The target is the HscB homolog from Acidithiobacillaceae, a co-chaperone of the J-domain family, whose members work with Hsp70-type chaperones. The binder is a minibinder of 87 residues. Every structure and every outcome below was computed, not measured, and any of them could be wrong.

Target sequence: MEAGAALCPQCGALQPFDPSLSLFAILGLAEGFVIDPAALRSAALERLRAVHPDRFAQADGRTQRQSLEWTTRLNEAQAVLGDPLRRGDYLFSRHFGQSALGEEMGSLRDPEVLMRQMERREALEEAAAVRDQAALERLRAEAHAEEKQIEEQLAASFTAPEAGRIAPLLQEWQYLRKFLAEIDQYEERWDFA
Starting binder sequence: MRVEVFISINGYSEELLDLIRKYVEENPEAKMSMNPKFYEADGIEVMFADIIVYMTRESAERFKRFLERLERRFGGKAFIYAEILED

This is the structural model for those sequences.
Amino acid sequence: MEAGAALCPQCGALQPFDPSLSLFAILGLAEGFVIDPAALRSAALERLRAVHPDRFAQADGRTQRQSLEWTTRLNEAQAVLGDPLRRGDYLFSRHFGQSALGEEMGSLRDPEVLMRQMERREALEEAAAVRDQAALERLRAEAHAEEKQIEEQLAASFTAPEAGRIAPLLQEWQYLRKFLAEIDQYEERWDFA
Amino acid sequence: MRVEVFISINGYSEELLDLIRKYVEENPEAKMSMNPKFYEADGIEVMFADIIVYMTRESAERFKRFLERLERRFGGKAFIYAEILED
């Protein structure tokens, strides 16, 4: 059945959502860090169309509720798996029982990584102090290049998952995302100032 | 030559709808019909929006690129489908 677990293959009836399904199973995708973005989008659209609440407007209240629950879960699956950082942390939690990005795993401890982050912070503060937009664009480009390198390292690391290797990569990526958001905030303030 | 852009949004965000509205309002030749829908049962809430925008083909292509950027900005809180309907 192309609509996945949501529809009975014999009669087409909408089925209750199964909370034990992984996000990958909800979208009918193989579990893994590397996902074809087009395949993910196509799987999400197909399933969202199949469970759309308008299809069940004349059904009983239980069926209407089930269509909303499936819609919510499909949107969540697409949101998490569509973002490779969130996808990586989801996979990490499936392998190791907890998020790499929560307080329990601790913060970055590698001195070289910490030094790199301090240097980025200093460069951003220097560029912002004089409104050097060309420097901000260089910092943004460098951060995006590092995100790509981390994504490649995660793709390789998930072939033989080890928490000590993967968690620092996810944590560094989260820092880069925050750093990129700060660049956006400086540029936004300059446009309004 | 005018075309229709049909947009279906899965996921609720007043901010998202406001940004689309403002984008279209900056194009004085464009006309928009926006139909947000809200569904609720037993504490589960889902929002959809159907939007039709009439504009030139050139503007429609730019609008689709804007919608793609907007979807990325909302980080999966909304899923935006957009299609330029040929006449």
């Amino acid at each position: 059945m192309e609509a996945g677990a949501a529809l009975c293959p014999q009669c087409g009836a909408l089925q209750p959502f199964d909370p034990s399904l992984s996000l990958f199973a909800i979208l009918g995708l193989a579990e893994g860090f590397v996902i074809d973005p087009a395949a993910l989008r196509s799987a999400a659209l197909e399933r969202l169309r199949a469970v759309h609440p308008d299809r069940f407007a004349q059904a009983d209240g239980r069926t209407q509720r089930q269509s909303l629950e499936w819609t919510t879960r499909l949107n969540e699956a697409q949101a998490v798996l569509g973002d490779p950082l969130r996808r990586g942390d989801y996979l990490f939690s499936r392998h190791f029982g907890q998020s790499a990005l929560g307080e329990e795993m601790g913060s970055l401890r590698d001195p070289e990584v910490l030094m790199r982050q301090m240097e980025r912070r200093e460069a951003l503060e220097e560029a912002a102090a004089v409104r050097d937009q060309a420097a901000l664009e260089r910092l943004r480009a460098e951060a995006h290049a590092e995100e790509k390198q981390i994504e490649e390292q995660l793709a390789a690391s998930f072939t033989a998952p080890e928490a000590g290797r993967i968690a620092p990569l996810l944590q560094e990526w989260q820092y880069l995302r925050k750093f990129l958001a700060e660049i956006d905030q400086y540029e936004e303030r300059w446009d309004f100032a | 030559m005018r075309v229709e852009v049909f947009i279906s949004i899965n996921g609720y965000s007043e901010e998202l709808l406001d940004l689309i509205r403002k984008y279209v309002e900056e194009n004085p030749e464009a006309k928009m019909s926006m139909n947000p829908k809200f569904y609720e049962a037993d504490g589960i809430e889902v929002m959809f929006a159907d939007i039709i925008v009439y504009m030139t083909r050139e503007s429609a292509e730019r609008f689709k690129r804007f919608l793609e950027r907007l979807e990325r900005r909302f980080g999966g809180k909304a899923f935006i489908y957009a299609e330029i309907l040929e006449d």

The site on the target is mostly helical. Its nonpolar patches include L45, L48 and L68, positive charge comes from R41 and R65, and a short stretch, H52, P53 and D54, adds a ring, a proline and an acid. The starting binder met this surface mainly with strands. Its Y39 packed on target P53, D54 and L68 and hydrogen-bonded to D54, while K37 formed a salt bridge with D54. Binder I44, V46 and F48 covered the middle, and F79 sat among target R41, L45, L48 and Q78. This design was the first running best.

The first candidate carried two edits, I44->R and Y81->H. In the running best, I44 on strand 3 packed on target R65, L68 and E69, and Y81 on strand 4 packed on target L45. The pair was predicted to weaken binding, so the running best stayed. The model did not settle on a trustworthy pose, so no new contacts can be read. One likely reason is that R44 brought positive charge towards target R65 in place of a nonpolar side chain.

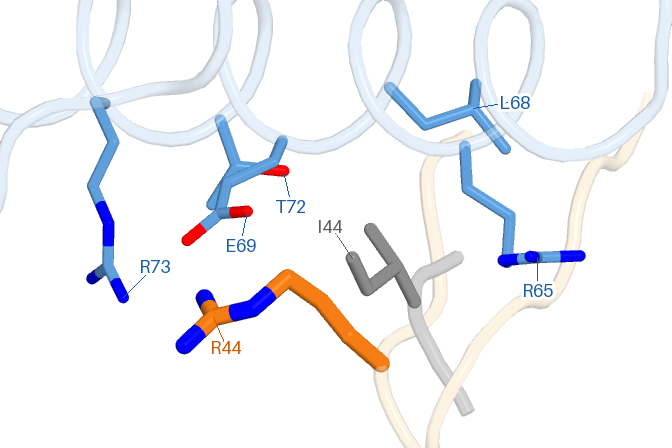
I44->R beside target R65, L68, E69, T72 and R73, with the old side chain gray, the new one orange and the target's residues blue. These views use one predicted model apiece and draw its polar contacts as dashes; the text goes by what most predictions agree on, which may be fewer bonds.

The next candidate combined Y39->L and F79->Q. Y39, on strand 2, had the packing and D54 hydrogen bond described above; F79, on strand 4, packed on target R41, L45, L48 and Q78. Together the edits were predicted to weaken binding greatly, and neither was kept. No reliable pose emerged. Both aromatic rings were gone, and leucine cannot replace tyrosine's hydrogen bond, which probably contributed.

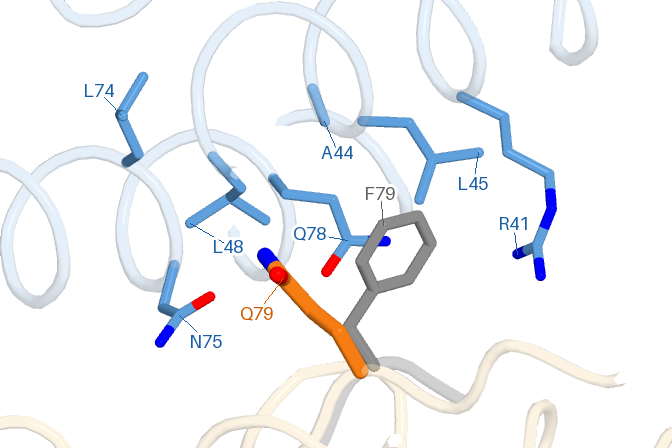
F79->Q, laid onto the earlier design's pose, with target R41, A44, L45, L48, L74, N75 and Q78.

A single edit followed: D42->E, in a loop. D42 packed on target R65 and formed a salt bridge with it. Binding was predicted to stay about the same, so the running best kept D42. E42 still packed on R65 but no longer made the salt bridge, which suggests that this charge pair added little.

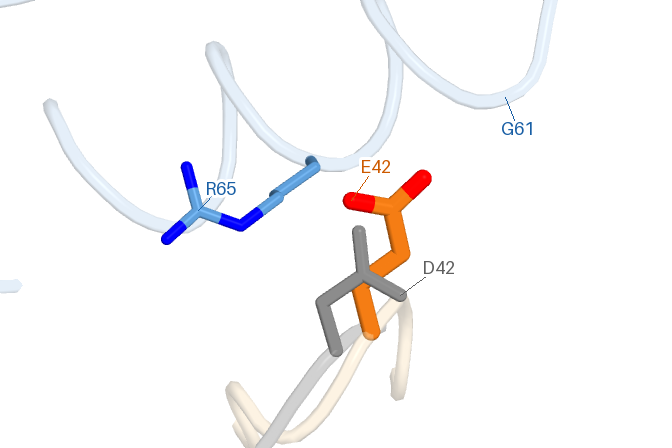
D42->E with target G61 and R65.

Then came E40->L with A41->G, neighbors on strand 2. E40 made only slight contact with target L68, while A41 packed on target R65. This candidate was predicted to weaken binding and was set aside. Its pose was too uncertain to interpret, though glycine's lack of a side chain would leave less to pack on R65.

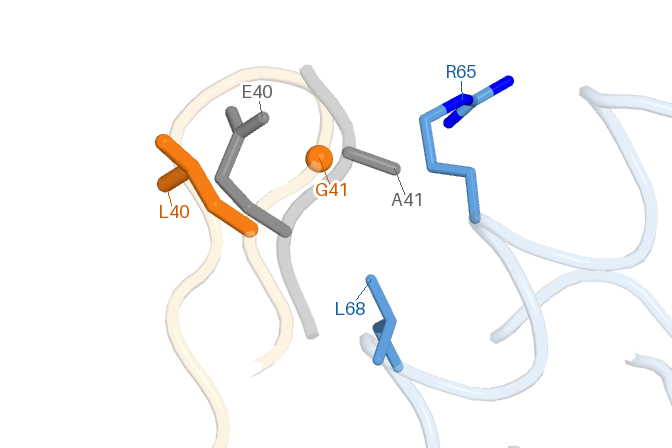
A41->G and E40->L with target R65 and L68.

Two ring positions were edited next, Y39->T and F48->N. Y39 was still the residue packed against P53, D54 and L68 of the target, and F48 on strand 3 packed on target H52, P53 and T71. The candidate was predicted to weaken binding, leaving the running best in place. Again the pose could not be trusted; the likely cost was swapping two large aromatic side chains for small polar ones.

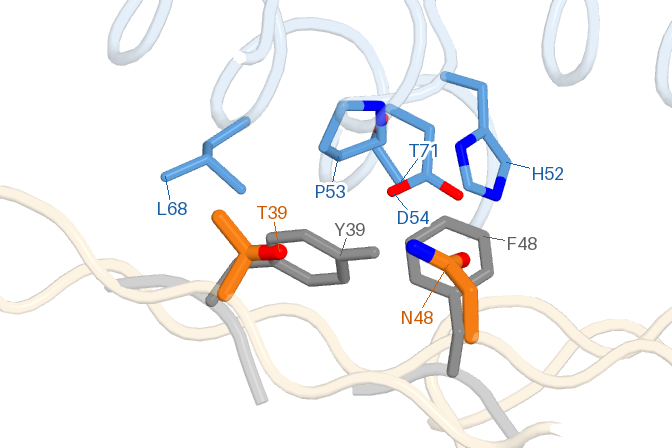
Y39->T and F48->N with target H52, P53, D54, L68 and T71.

Another pair was P36->A and Y81->Q. P36, on strand 2, had no steady contact with the target, and Y81 packed on target L45. The two edits were predicted to strengthen binding and became part of the running best. Q81 still packed on L45. Elsewhere, binder R69 gained a salt bridge with target E188, although binder R72 came close to target R177, a like charge. The new salt bridge may have helped, but the contacts do not show which edit mattered.

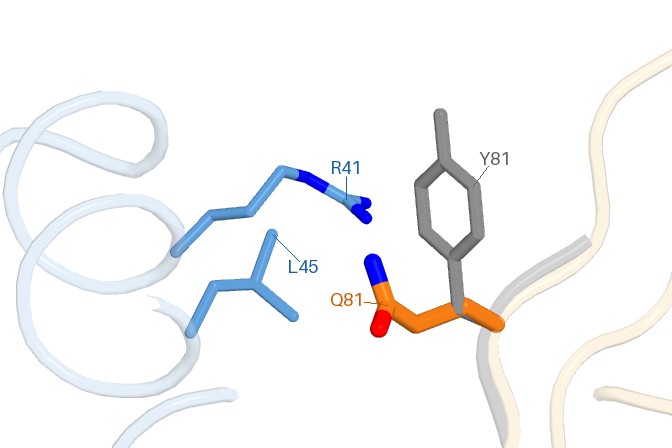
Y81->Q, with the old binder laid onto the new pose, beside target R41 and L45.

On that new background, the next candidate carried E26->I and Y39->H. E26, on helix 1, packed on target F192, and Y39 held its place against P53, D54 and L68. The result was predicted to weaken binding, and the running best did not change. I26 now packed on target D191, while H39 kept P53 and L68 but lost D54 and its hydrogen bond. That lost polar contact is a plausible cause, as is a nonpolar side chain set against an acid.

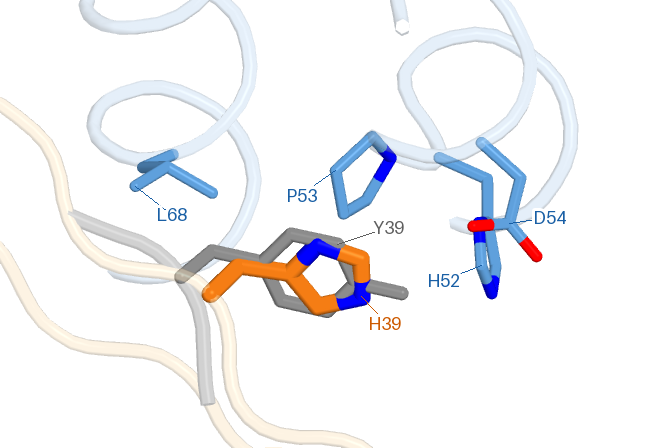
Y39->H with target H52, P53, D54 and L68.

Position 42 returned in D42->S, paired with F66->Y. D42 had its packing and salt bridge with target R65; F66, on helix 2, made only slight contact with target E188. This pair was predicted to strengthen binding, and both edits were carried forward. S42 still packed on R65 without the salt bridge, and Y66 touched E188 as lightly as before. Binder F79 gained packing on target A79 but lost L48, and Q81 lost its packing on L45. These contacts do not explain the gain, though they again suggest that the charge at 42 was dispensable.

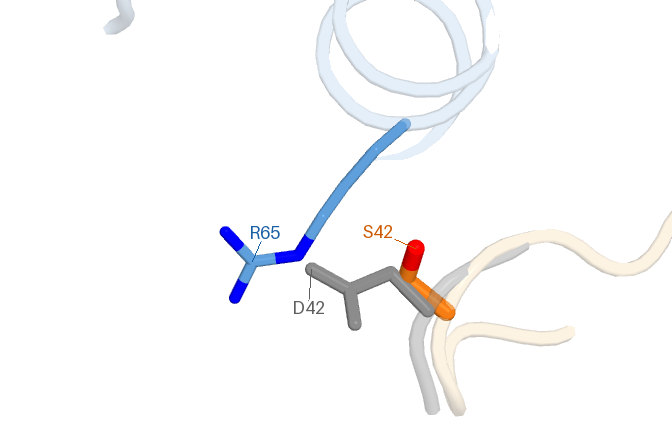
D42->S with target R65.

E71->Y and G75->Q came next, at helix 2 and the loop after it. E71 lightly touched target A79 and R86, and G75 lightly touched R86. Binding was predicted to weaken greatly, so both edits were dropped. The pose shifted: Y71 hydrogen-bonded to target Q78, Q75 lightly touched A79 and D83, and F79 regained R41 and L48. Binder I80 also gained a backbone hydrogen bond to R41. Against that, A41 lost target Q64 and binder R69 lost its salt bridge with target D184, a loss that may be part of the reason.

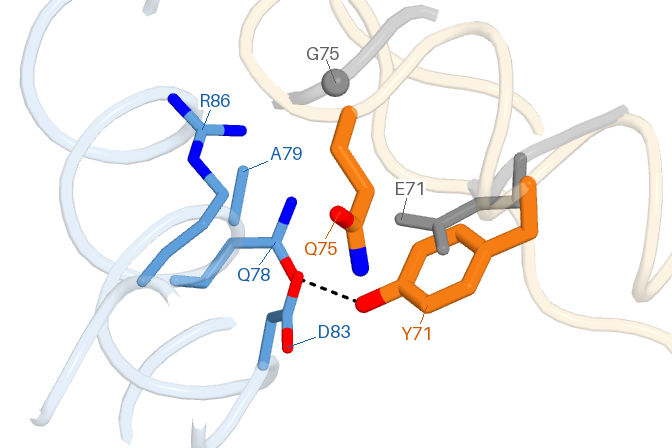
G75->Q and E71->Y, with the old binder laid onto the new pose, beside target Q78, A79, D83 and R86.

The following candidate joined S42->R and R69->Y. S42 packed on target R65; R69, on helix 2, packed on target A181 and D184 and formed salt bridges with D184 and E188. The pair was predicted to weaken binding greatly, and the running best stood. No dependable pose was found. Charge offers a likely reason: R42 would face a like charge at R65, while Y69 could not pair with the acids.

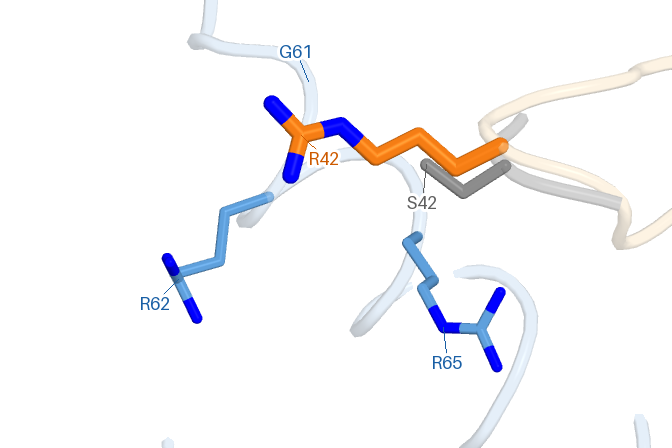
S42->R with target G61, R62 and R65.

Two isoleucines were tried together in E40->I and A78->I. E40 only grazed target L68, and A78, on strand 4, only grazed target A79. This candidate, too, was predicted to weaken binding greatly and was not kept. Both new side chains touched the same residues just as lightly, while neighboring A41 lost its packing on target Q64 and R65. The added nonpolar bulk therefore bought no new contact and may have disturbed its surroundings.

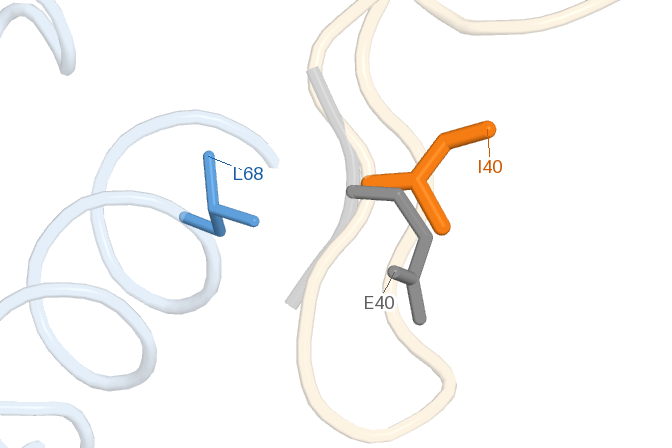
E40->I with target L68.

I44->V was then paired with Q81->W. I44 packed on target R65, L68 and E69, and Q81 hydrogen-bonded to target R41. Binding was predicted to weaken greatly, and the running best was retained. With no reliable pose, the cause stays open; the much larger tryptophan may have fitted poorly where glutamine sat.

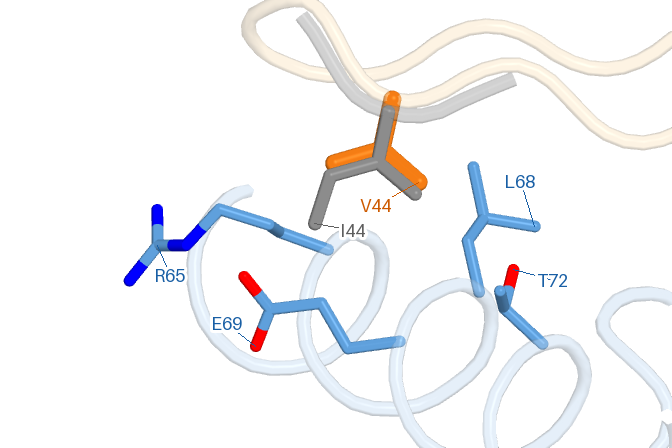
I44->V with target R65, L68, E69 and T72.

Helix 2 was edited twice in R65->F and E71->P. Binder R65 packed on target D184, formed salt bridges with D184 and E187, and lay near the like charge of R140; E71 lightly touched A79 and R86. The outcome was predicted to be much weaker binding, so neither edit stayed. The pose was not dependable, but phenylalanine cannot form the salt bridges that arginine made, a probable part of the loss.

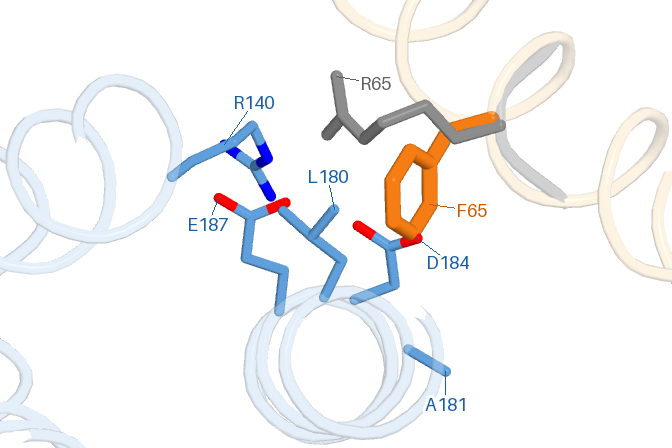
R65->F, laid onto the earlier design's pose, with target R140, L180, A181, D184 and E187.

Next were G76->L, in the loop before strand 4, and Q81->E. G76 lightly touched target E76, A79 and R86, and Q81 held its hydrogen bond to R41. The candidate was predicted to weaken binding greatly, and the running best remained. E81 packed on R41 and formed a salt bridge with it, L76 lightly touched E76, A79 and V80, and F79 exchanged A79 for L45. These contacts do not explain so large a loss.

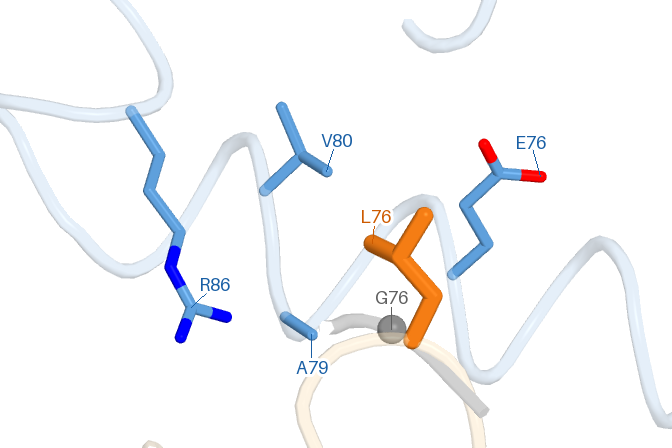
G76->L with target E76, A79, V80 and R86.

One edit stood alone in the next candidate: S8->L, on strand 1. S8 had no steady contact with the target. The change was predicted to strengthen binding greatly, and it joined the running best. L8 packed on target L48, T71 and N75, and the pose shifted. F6 gained packing on L45 and L48, and N10 gained a hydrogen bond to N75, while A41 lost Q64 and V46 lost L68. Leucine's larger nonpolar side chain probably suited L48 far better than serine did.

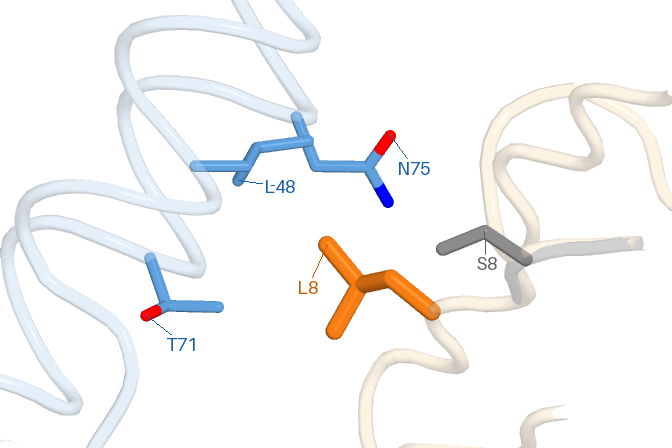
S8->L, with the old binder laid onto the new pose, beside target L48, T71 and N75.

That last candidate was the best overall, predicted to bind far more strongly than the start. It carries S8->L, P36->A, D42->S, F66->Y and Y81->Q.

Final binder sequence: MRVEVFILINGYSEELLDLIRKYVEENPEAKMSMNAKFYEASGIEVMFADIIVYMTRESAERFKRYLERLERRFGGKAFIQAEILED

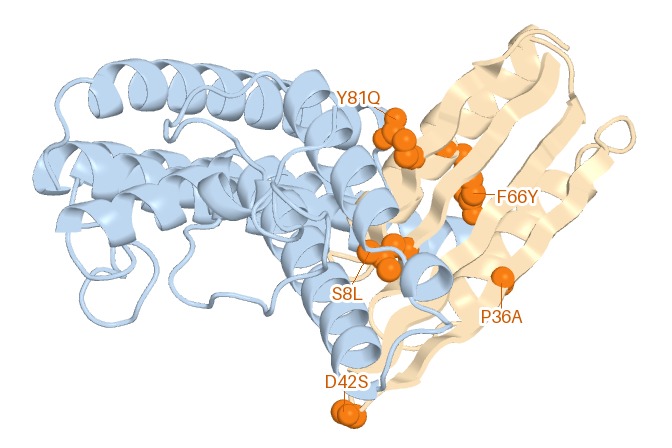
The whole final complex, target pale blue and binder pale orange, with the side chains that differ from the start as orange spheres.

For this target, the predictions favor a binder that covers the nonpolar surface with well-placed nonpolar and aromatic side chains. The clearest lesson is at position 8, where leucine alone brought a large predicted gain against L48, T71 and N75. Positions 39, 48 and 79 seem to want their aromatic rings, with tyrosine at 39 also reaching D54; smaller or more polar replacements there all fared worse, though always alongside another edit. Isoleucine at 44 is favored against L68 and E69, with the same caution.

Near target R65, position 42 tolerates a small neutral side chain, and losing its salt bridge did no predicted harm. Adding positive charge there looks unwise. At 81, glutamine, which hydrogen-bonds to R41, is the best choice seen; histidine, tryptophan and glutamate all appeared in weaker pairs, even though glutamate formed a salt bridge. On helix 2, the predictions favor keeping arginine at 65 and 69, where it can meet target acids, and glutamate at 71, which pairs with R41 in the final design. Glycine at 75 and 76 also looks worth keeping. Because these edits were tested in pairs, each of these preferences is a lead to test singly, not a settled rule.